# Nanobody variants against a Nitrosotalea UspA domain

The target was a UspA domain protein from Nitrosotalea, and the binder a 114-residue nanobody, numbered sequentially rather than by an antibody scheme.

Target sequence: MFKHIFVPYDGSNYSKHAFQVALEIATKFGSKITLVTCLFRPPEDESFYISEHIKNMDSLKNNAIIDLARLQEIAKVNKISADVHVMSCNSAVEALTTFANSNKVDLIVMGTRGNTGFKPLLLGSVSIGVSQHATCPILLVK

Starting nanobody: QVQLVETGGGLVQPGGSLRLSCTASGFTFSIFLMTWYRQAPGKQRELVAVINSSGSSANYTDSVRGRFTISRDNTKNMVYLQMNSLKPEDTAVYYCNVAGSDSWGQGTQVTVSS

The two are predicted to dock like this:
Amino acid sequence: MFKHIFVPYDGSNYSKHAFQVALEIATKFGSKITLVTCLFRPPEDESFYISEHIKNMDSLKNNAIIDLARLQEIAKVNKISADVHVMSCNSAVEALTTFANSNKVDLIVMGTRGNTGFKPLLLGSVSIGVSQHATCPILLVK
Amino acid sequence: QVQLVETGGGLVQPGGSLRLSCTASGFTFSIFLMTWYRQAPGKQRELVAVINSSGSSANYTDSVRGRFTISRDNTKNMVYLQMNSLKPEDTAVYYCNVAGSDSWGQGTQVTVSS
């Protein structure tokens, strides 16, 4: 049980805490971890942002790759195998749940909120959506 | 904003000891993993040690295992690196960091030479 733990990561303190919790669970169960960052891509018919958005996406992708590589090294020092992926997506909920279902993930560990979450809300829209559509257990980390 | 201030570096002879300190602010220190990295001139920054949020579990790269000890004090928002049996190969700028952050302090220089 809990052989493959999936950790959505957006650089927020919530997702950093989720990664730490996933590491501790993985140590106890001998699990591997998959870290995924979704980068949102606007629809093509928003043409007024095309050139500037392409430059911003390259920078965001490079930053995400660097961040995930650091987490992967932390996992390695803790003797945990971690795979990392950066995806372009239109819907984080759809991308994350499709990835989890397709890759035989048996636990999702994710933050209750992301970078845009408001503190008065208990759950962000991505964590709610993933909870509603995922087919495996979910651990939400505050 | 994450802020990290490293102190305790210096010049030491081979076989000597140093204790590095790191003061952290701008985040809830007690719930995060903390790390030490080092960077020798002309080389990439490399992970040295990691400690979990409570301080109950620590792990090290093979090159420092048995010689270095990471610890933390959550009441003071401090992370420490005790370095014993220092070798010339340990010469680097040492940085603490919160796991997953790209915010870095100035670091503290450790020089091991005879």

All structures and effects on binding were computed, and none was measured.

The starting design lay against a mostly helical surface. In CDR1, I31 and F32 rested on target H17, F32 also reached N13 and K16, L33 hydrogen-bonded through its backbone to Q20, and T35 met I74. The binder's framework L47 and CDR2 residues V50 and N59 together covered target E73, I74, V77 and N78. Like charges paired binder R65 with target K79, and binder D102 with target D67. Each variant was compared with the reference, the best design up to that point.

## 1. I31H+F32E+S53Q+G100E

Binder I31 and F32 shared target H17, S53 had no steady partner, and G100 grazed target Y9, K16, L71 and I74. The combination was computed to be unfavorable, with no reliable binding pose. Lost hydrophobic contact in CDR1 may have contributed, but no change was isolated.

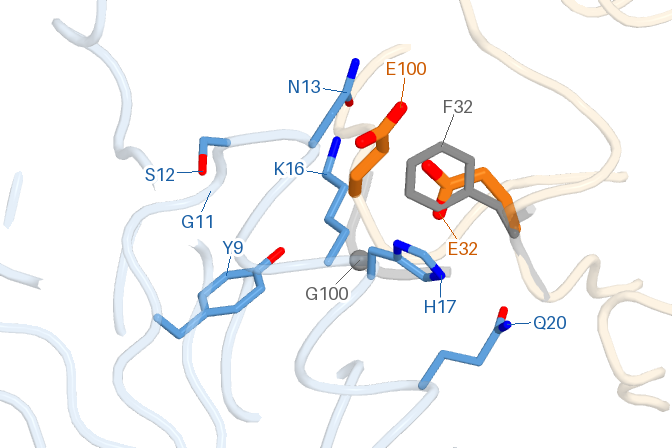
G100E and F32E laid onto the earlier pose near target Y9, N13, K16 and H17, with old side chains gray, new ones orange and target residues blue. Dashes in these pictures mark polar contacts in a single prediction; the discussion ignores those that don't recur across predictions.

## 2. N59F

Binder N59 lay against target V77 and N78, hydrogen-bonding to the latter. Phenylalanine here was computed to be unfavorable, and the pose became uncertain. Its ring cannot replace the amide's hydrogen bond, which may explain the loss.

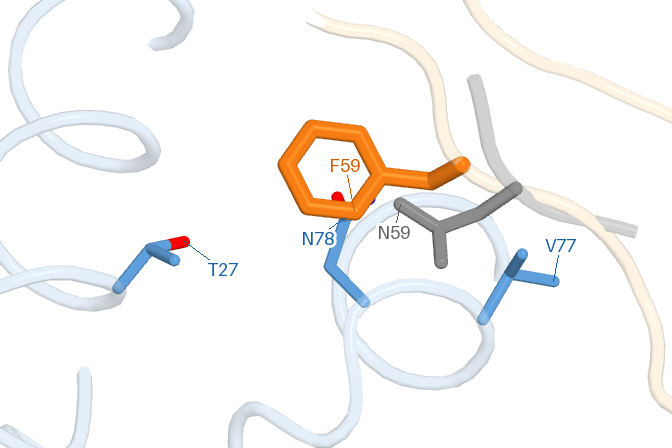
N59F with target T27, V77 and N78.

## 3. A99E

In CDR3, A99 lightly touched target K16, L71 and I74. The change was computed to be unfavorable and left no dependable pose. Burying a carboxylate beside two aliphatic side chains probably cost more than the nearby lysine could repay.

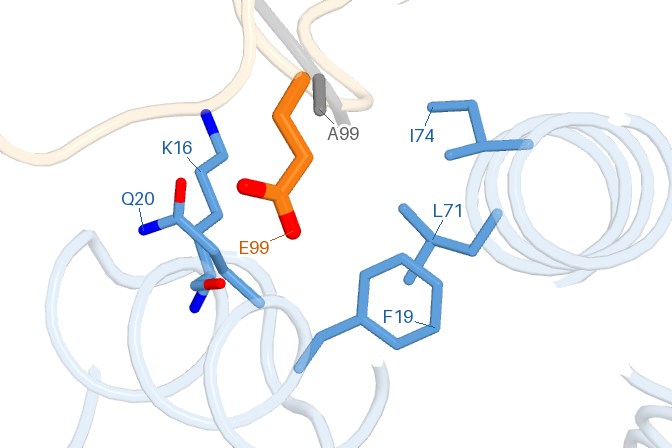
A99E with target K16, F19, Q20, L71 and I74.

## 4. I31F

Binder I31 rested on target H17. The aromatic replacement was computed to be unfavorable. No convincing pose emerged, so the cause was unclear, though the ring may have been too bulky.

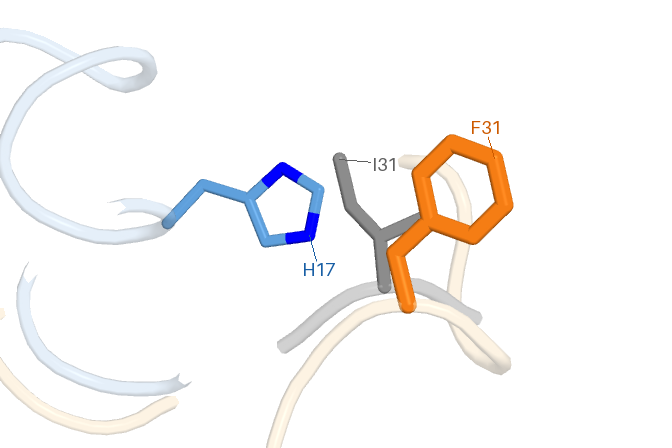
I31F beside target H17.

## 5. S53N

S53, in CDR2, made no lasting contact with the target. Asparagine was computed to be unfavorable, and the binder could not be placed reliably. The contacts did not explain this result.

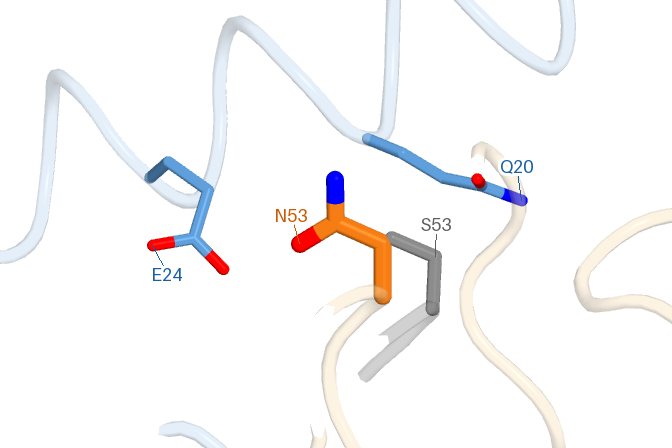
S53N with target Q20 and E24.

## 6. L33V+G100A+S101A+D102N

Binder L33 held target Q20, G100 and S101 skimmed the surface around target K16, and D102 sat near target D67. Together the changes were computed to be unfavorable, without a trustworthy pose. Any gain from removing the acid pairing may have been outweighed by the other changes.

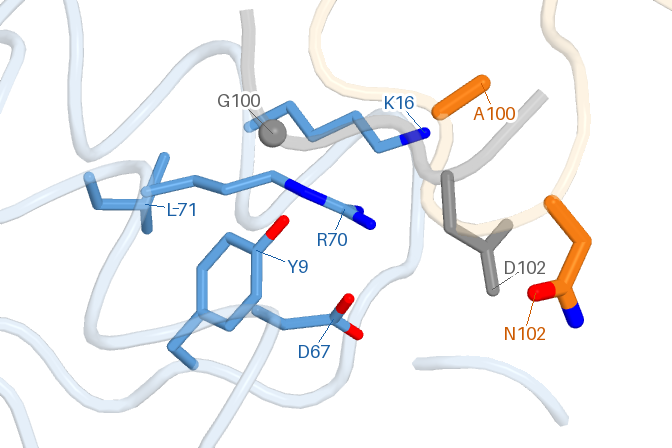
G100A and D102N laid onto the earlier pose near target Y9, K16, D67, R70 and L71.

## 7. F32S+L33I+S101D+D102Y

Binder F32 covered target N13, K16 and H17, and L33 held Q20. Binder S101 brushed target K16 and R70, while D102 neighbored D67. This variant was computed to be unfavorable, its pose unresolved. Serine would cover far less than phenylalanine, one possible cause among several.

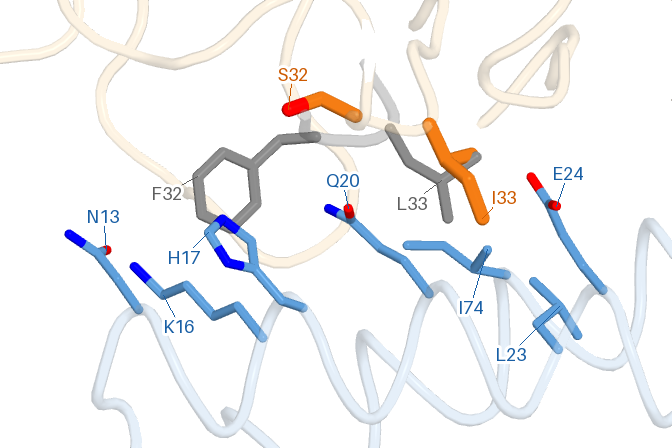
L33I and F32S with target N13, K16, H17, Q20 and I74.

## 8. I31N+L33Q+N52H+G100I

Binder I31 and L33 met target H17 and Q20, respectively. N52 only grazed target E24, and G100 the area around target Y9 and L71. The set was computed to be unfavorable and gave no settled pose. Making two hydrophobic CDR1 residues polar may have weakened their packing.

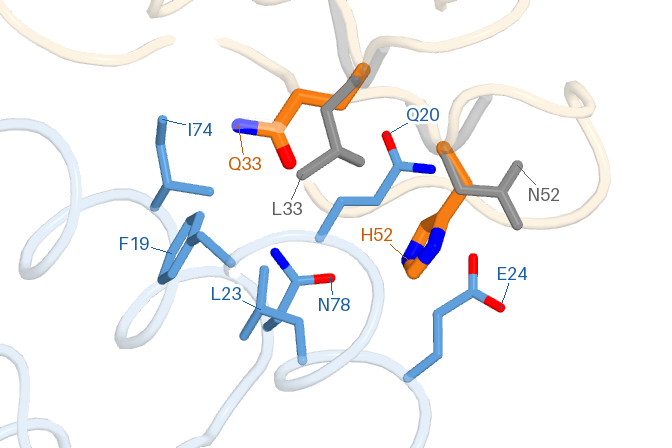
L33Q and N52H laid onto the earlier pose near target F19, Q20, E24 and I74.

## 9. I31P+N52D+A58T+D102T

Binder I31 touched target H17, N52 lay near E24, A58 had no steady partner, and D102 faced target D67. The result was computed to be unfavorable, again with an uncertain pose. Proline may have distorted CDR1, or the new aspartate may have repelled target E24.

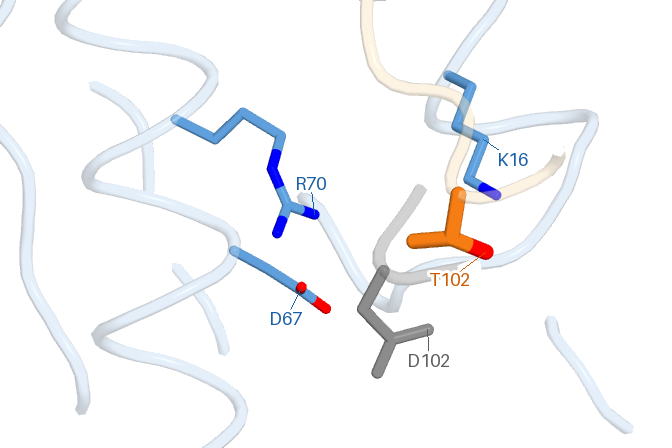
D102T with target K16, D67 and R70.

## 10. G100I

Binder G100 had only glancing contact with target Y9, K16, L71 and I74. Isoleucine was computed to be favorable, and this variant became the reference. I100 nestled against target Y9, K16, R70 and L71, with a backbone hydrogen bond to R70. It probably filled space that glycine had left empty. The same change appeared in variant 8, where its companions evidently masked the benefit.

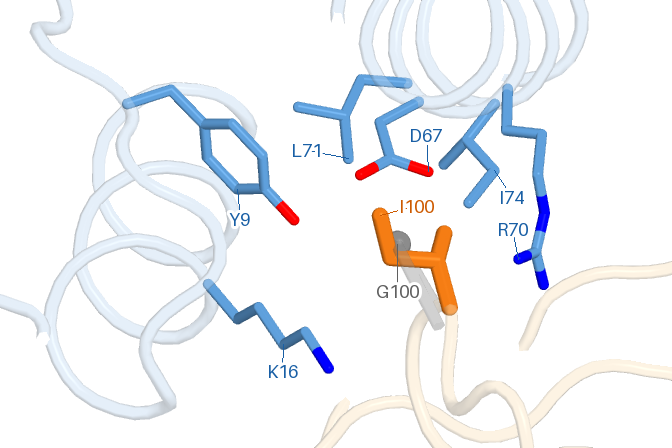
G100I with target Y9, K16, R70, L71 and I74.

## 11. A99L

In the new reference, binder A99 just reached target Q20 and I74. Leucine was computed to be strongly favorable and was carried forward with I100.

L99 lay among target K16, F19, Q20, R70, L71 and I74, and its backbone hydrogen-bonded to K16. It seemed to fill a hydrophobic pocket between helices that alanine was too small for and glutamate too polar. Binder I100 gave up target Y9 and R70 for N13, while binder F32 gained contact with H17.

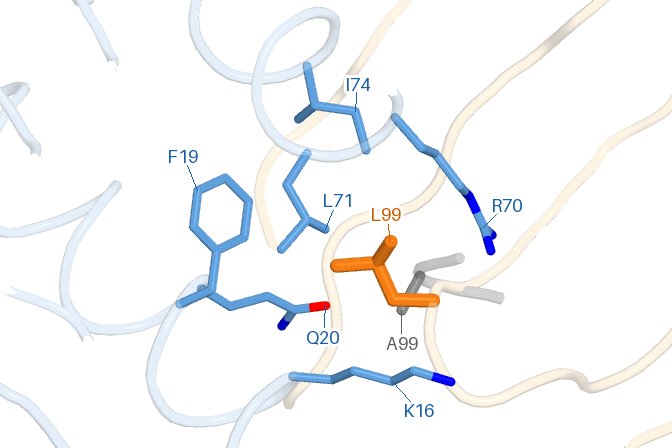
A99L with target K16, F19, Q20, R70, L71 and I74.

## 12. F32R

Binder F32 now lay against target H17 and Q20. Arginine was computed to be roughly neutral, so the reference stayed. R32 only brushed target N13, H17 and Q20, and binder I100 lost contact with K16. The ring appeared dispensable here, perhaps because L99 anchored the interface.

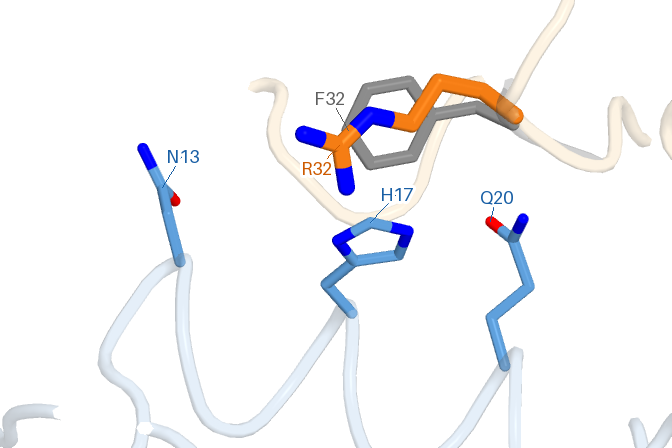
F32R with target N13, H17 and Q20.

## 13. F32N+L33Y+N59Q+L99E

Binder F32 and L33 shared target Q20, N59 hydrogen-bonded to N78, and L99 occupied the pocket. These changes were computed to be strongly unfavorable, leaving no credible pose. Glutamate in the pocket was the likeliest cause, consistent with variant 3, although the others may have contributed.

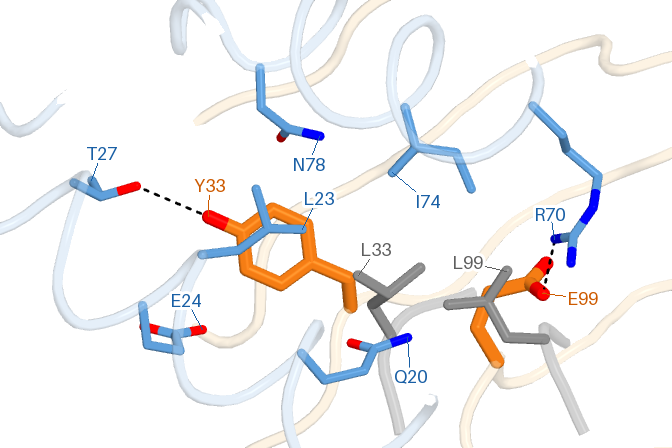
L99E and L33Y with target Q20, L23, R70 and I74.

## 14. F32Y+N52S+I100P+D102N

Binder F32 contacted target H17 and Q20, N52 met E24, and I100 touched N13 and K16. Binder D102 had no steady partner. The variant was computed to be markedly unfavorable.

Y32 kept only target Q20, while S52 and N102 merely skimmed target E24 and R70, respectively. P100 moved against target R70 and L71 and formed a backbone hydrogen bond to K16, as binder L99 lost its own. Proline may have forced CDR3 into a less suitable shape.

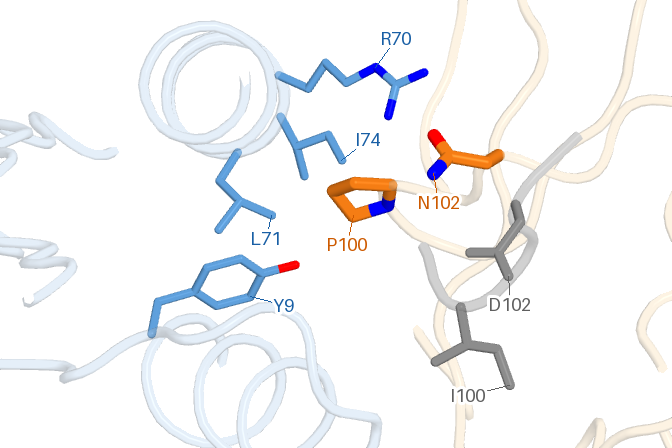
I100P and D102N with target Y9, R70, L71 and I74, the old binder laid onto the new pose.

## 15. I31F+A58T+L99A+I100G

The backbone of binder I31 hydrogen-bonded to target Q20, and A58 lacked a steady contact. Binder L99 filled the pocket, with I100 against target N13 and K16. The outcome was computed to be strongly unfavorable, with no dependable pose. This was probably because the variant undid both CDR3 gains and repeated I31F, unfavorable alone.

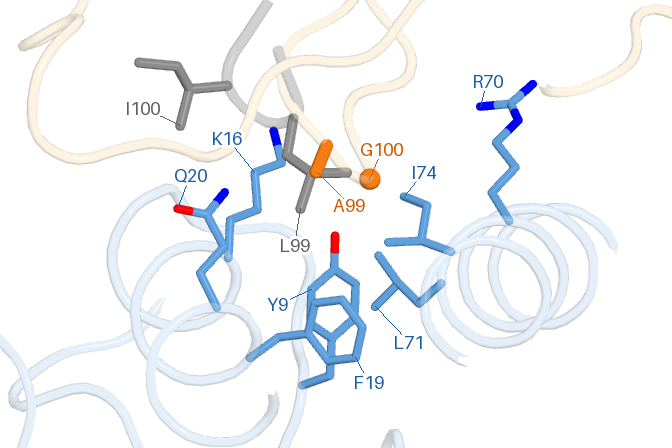
L99A and I100G with target Y9, K16, F19, L71 and I74.

## 16. I31E+L99I+I100G+D102N

Binder I31 held target Q20 through its backbone, L99 sat in the pocket, I100 met target N13 and K16, and D102 had no lasting partner. The combination was computed to be favorable, and all four changes entered the reference.

E31 kept the bond to target Q20 and both touched and hydrogen-bonded to H17. I99 contacted target K16, F19 and L71, while G100 only grazed Y9 and K16. N102 hydrogen-bonded to target D67 and R70, as an amide can by both donating and accepting. Binder F32 traded target Q20 for N13 and K16, and binder L33 replaced V50 against target I74.

The new polar contacts plausibly outweighed the reduced CDR3 packing, but no single change could be credited. D102N had also appeared in two unfavorable combinations.

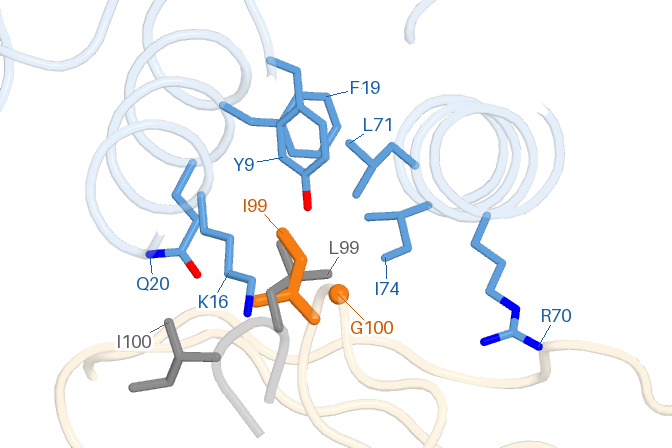
L99I and I100G with target Y9, K16, F19, L71 and I74.

## 17. V50E+N52E+S53Y+S101D

Binder V50 rested on target V77, N52 hydrogen-bonded to E24, and S53 brushed Q20. The backbone of binder S101 bonded to target R70. This set was computed to be strongly unfavorable.

E50 and Y53 hydrogen-bonded to target N78 and E24, respectively, and D101 kept the backbone bond. However, E50 pressed a charge against hydrophobic target I74 and V77, and E52 faced the like-charged target E24. Those mismatches probably outweighed the added bonds.

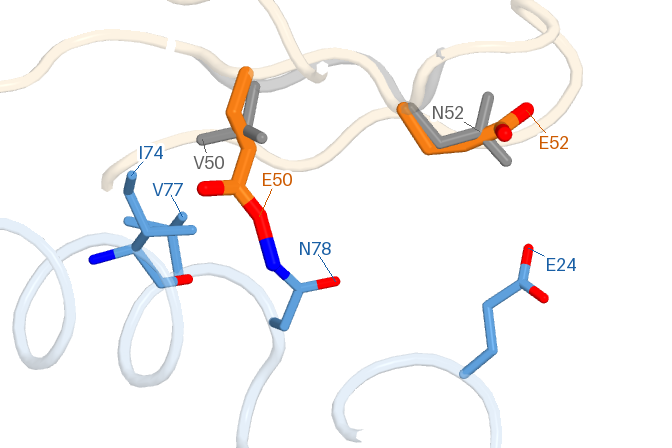
V50E and N52E with target E24, I74, V77 and N78.

## 18. E31H+F32D+G100R+S101F

Binder E31 bonded to target H17 and Q20, and F32 covered N13, K16 and H17. Binder G100 grazed target Y9 and K16, while S101 bonded to R70. The changes were computed to be heavily unfavorable.

H31 lost both hydrogen bonds, though D32 made one to target Q20. R100 took over F32's target patch, and F101 left target R70 for N13. Binder L33 and T35 lost target I74, which I99 gained in place of L71. The bulkier CDR3 may have displaced CDR1.

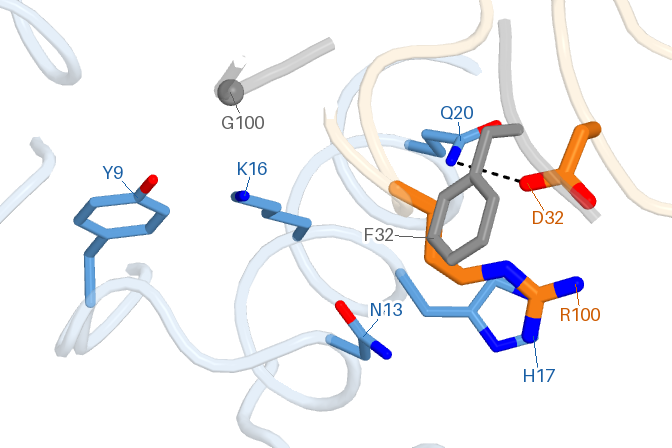
F32D and G100R with target Y9, N13, K16, H17 and Q20.

## What this target wants from a binder

The best design was variant 16, which differed from the start by I31E+A99I+D102N. Its predicted binding was far better, and its interface was modelled with confidence.

Final nanobody: QVQLVETGGGLVQPGGSLRLSCTASGFTFSEFLMTWYRQAPGKQRELVAVINSSGSSANYTDSVRGRFTISRDNTKNMVYLQMNSLKPEDTAVYYCNVIGSNSWGQGTQVTVSS

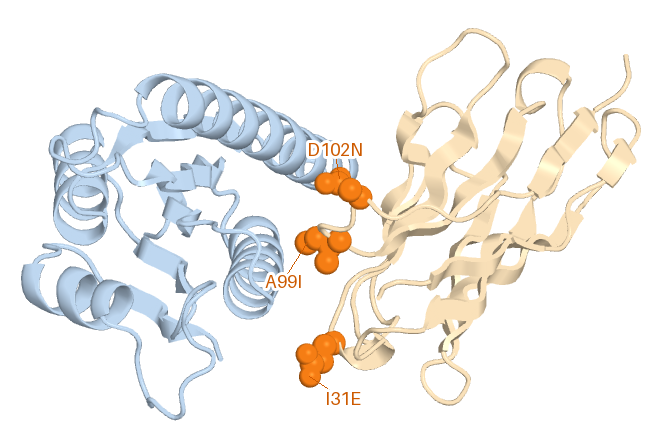
The final complex, with the target pale blue, the binder pale orange and side chains that differ from the start as orange spheres.

The predictions most clearly favored a branched hydrophobic residue, leucine or isoleucine, at binder position 99, against target K16, F19 and L71. Isoleucine at 100 helped while 99 was alanine, but the best design had glycine there. Binder L33, T35, L47 and V50 supplied further uncharged contact around target I74 and V77. F32 covered target N13, K16 and H17, although arginine was tolerated in one background.

Around that core, the favored design matched polar partners: binder E31 with target H17, N52 with E24, N59 with N78, the S101 backbone with R70, and N102 with D67 and R70. Binder D62 also formed a salt bridge with target K79.

The predictions argued against glutamate at binder position 99, phenylalanine at 31 or 59, and asparagine at 53. On weaker evidence from combined changes, they also disfavored acids at 50 and 52, and proline at 31 or 100.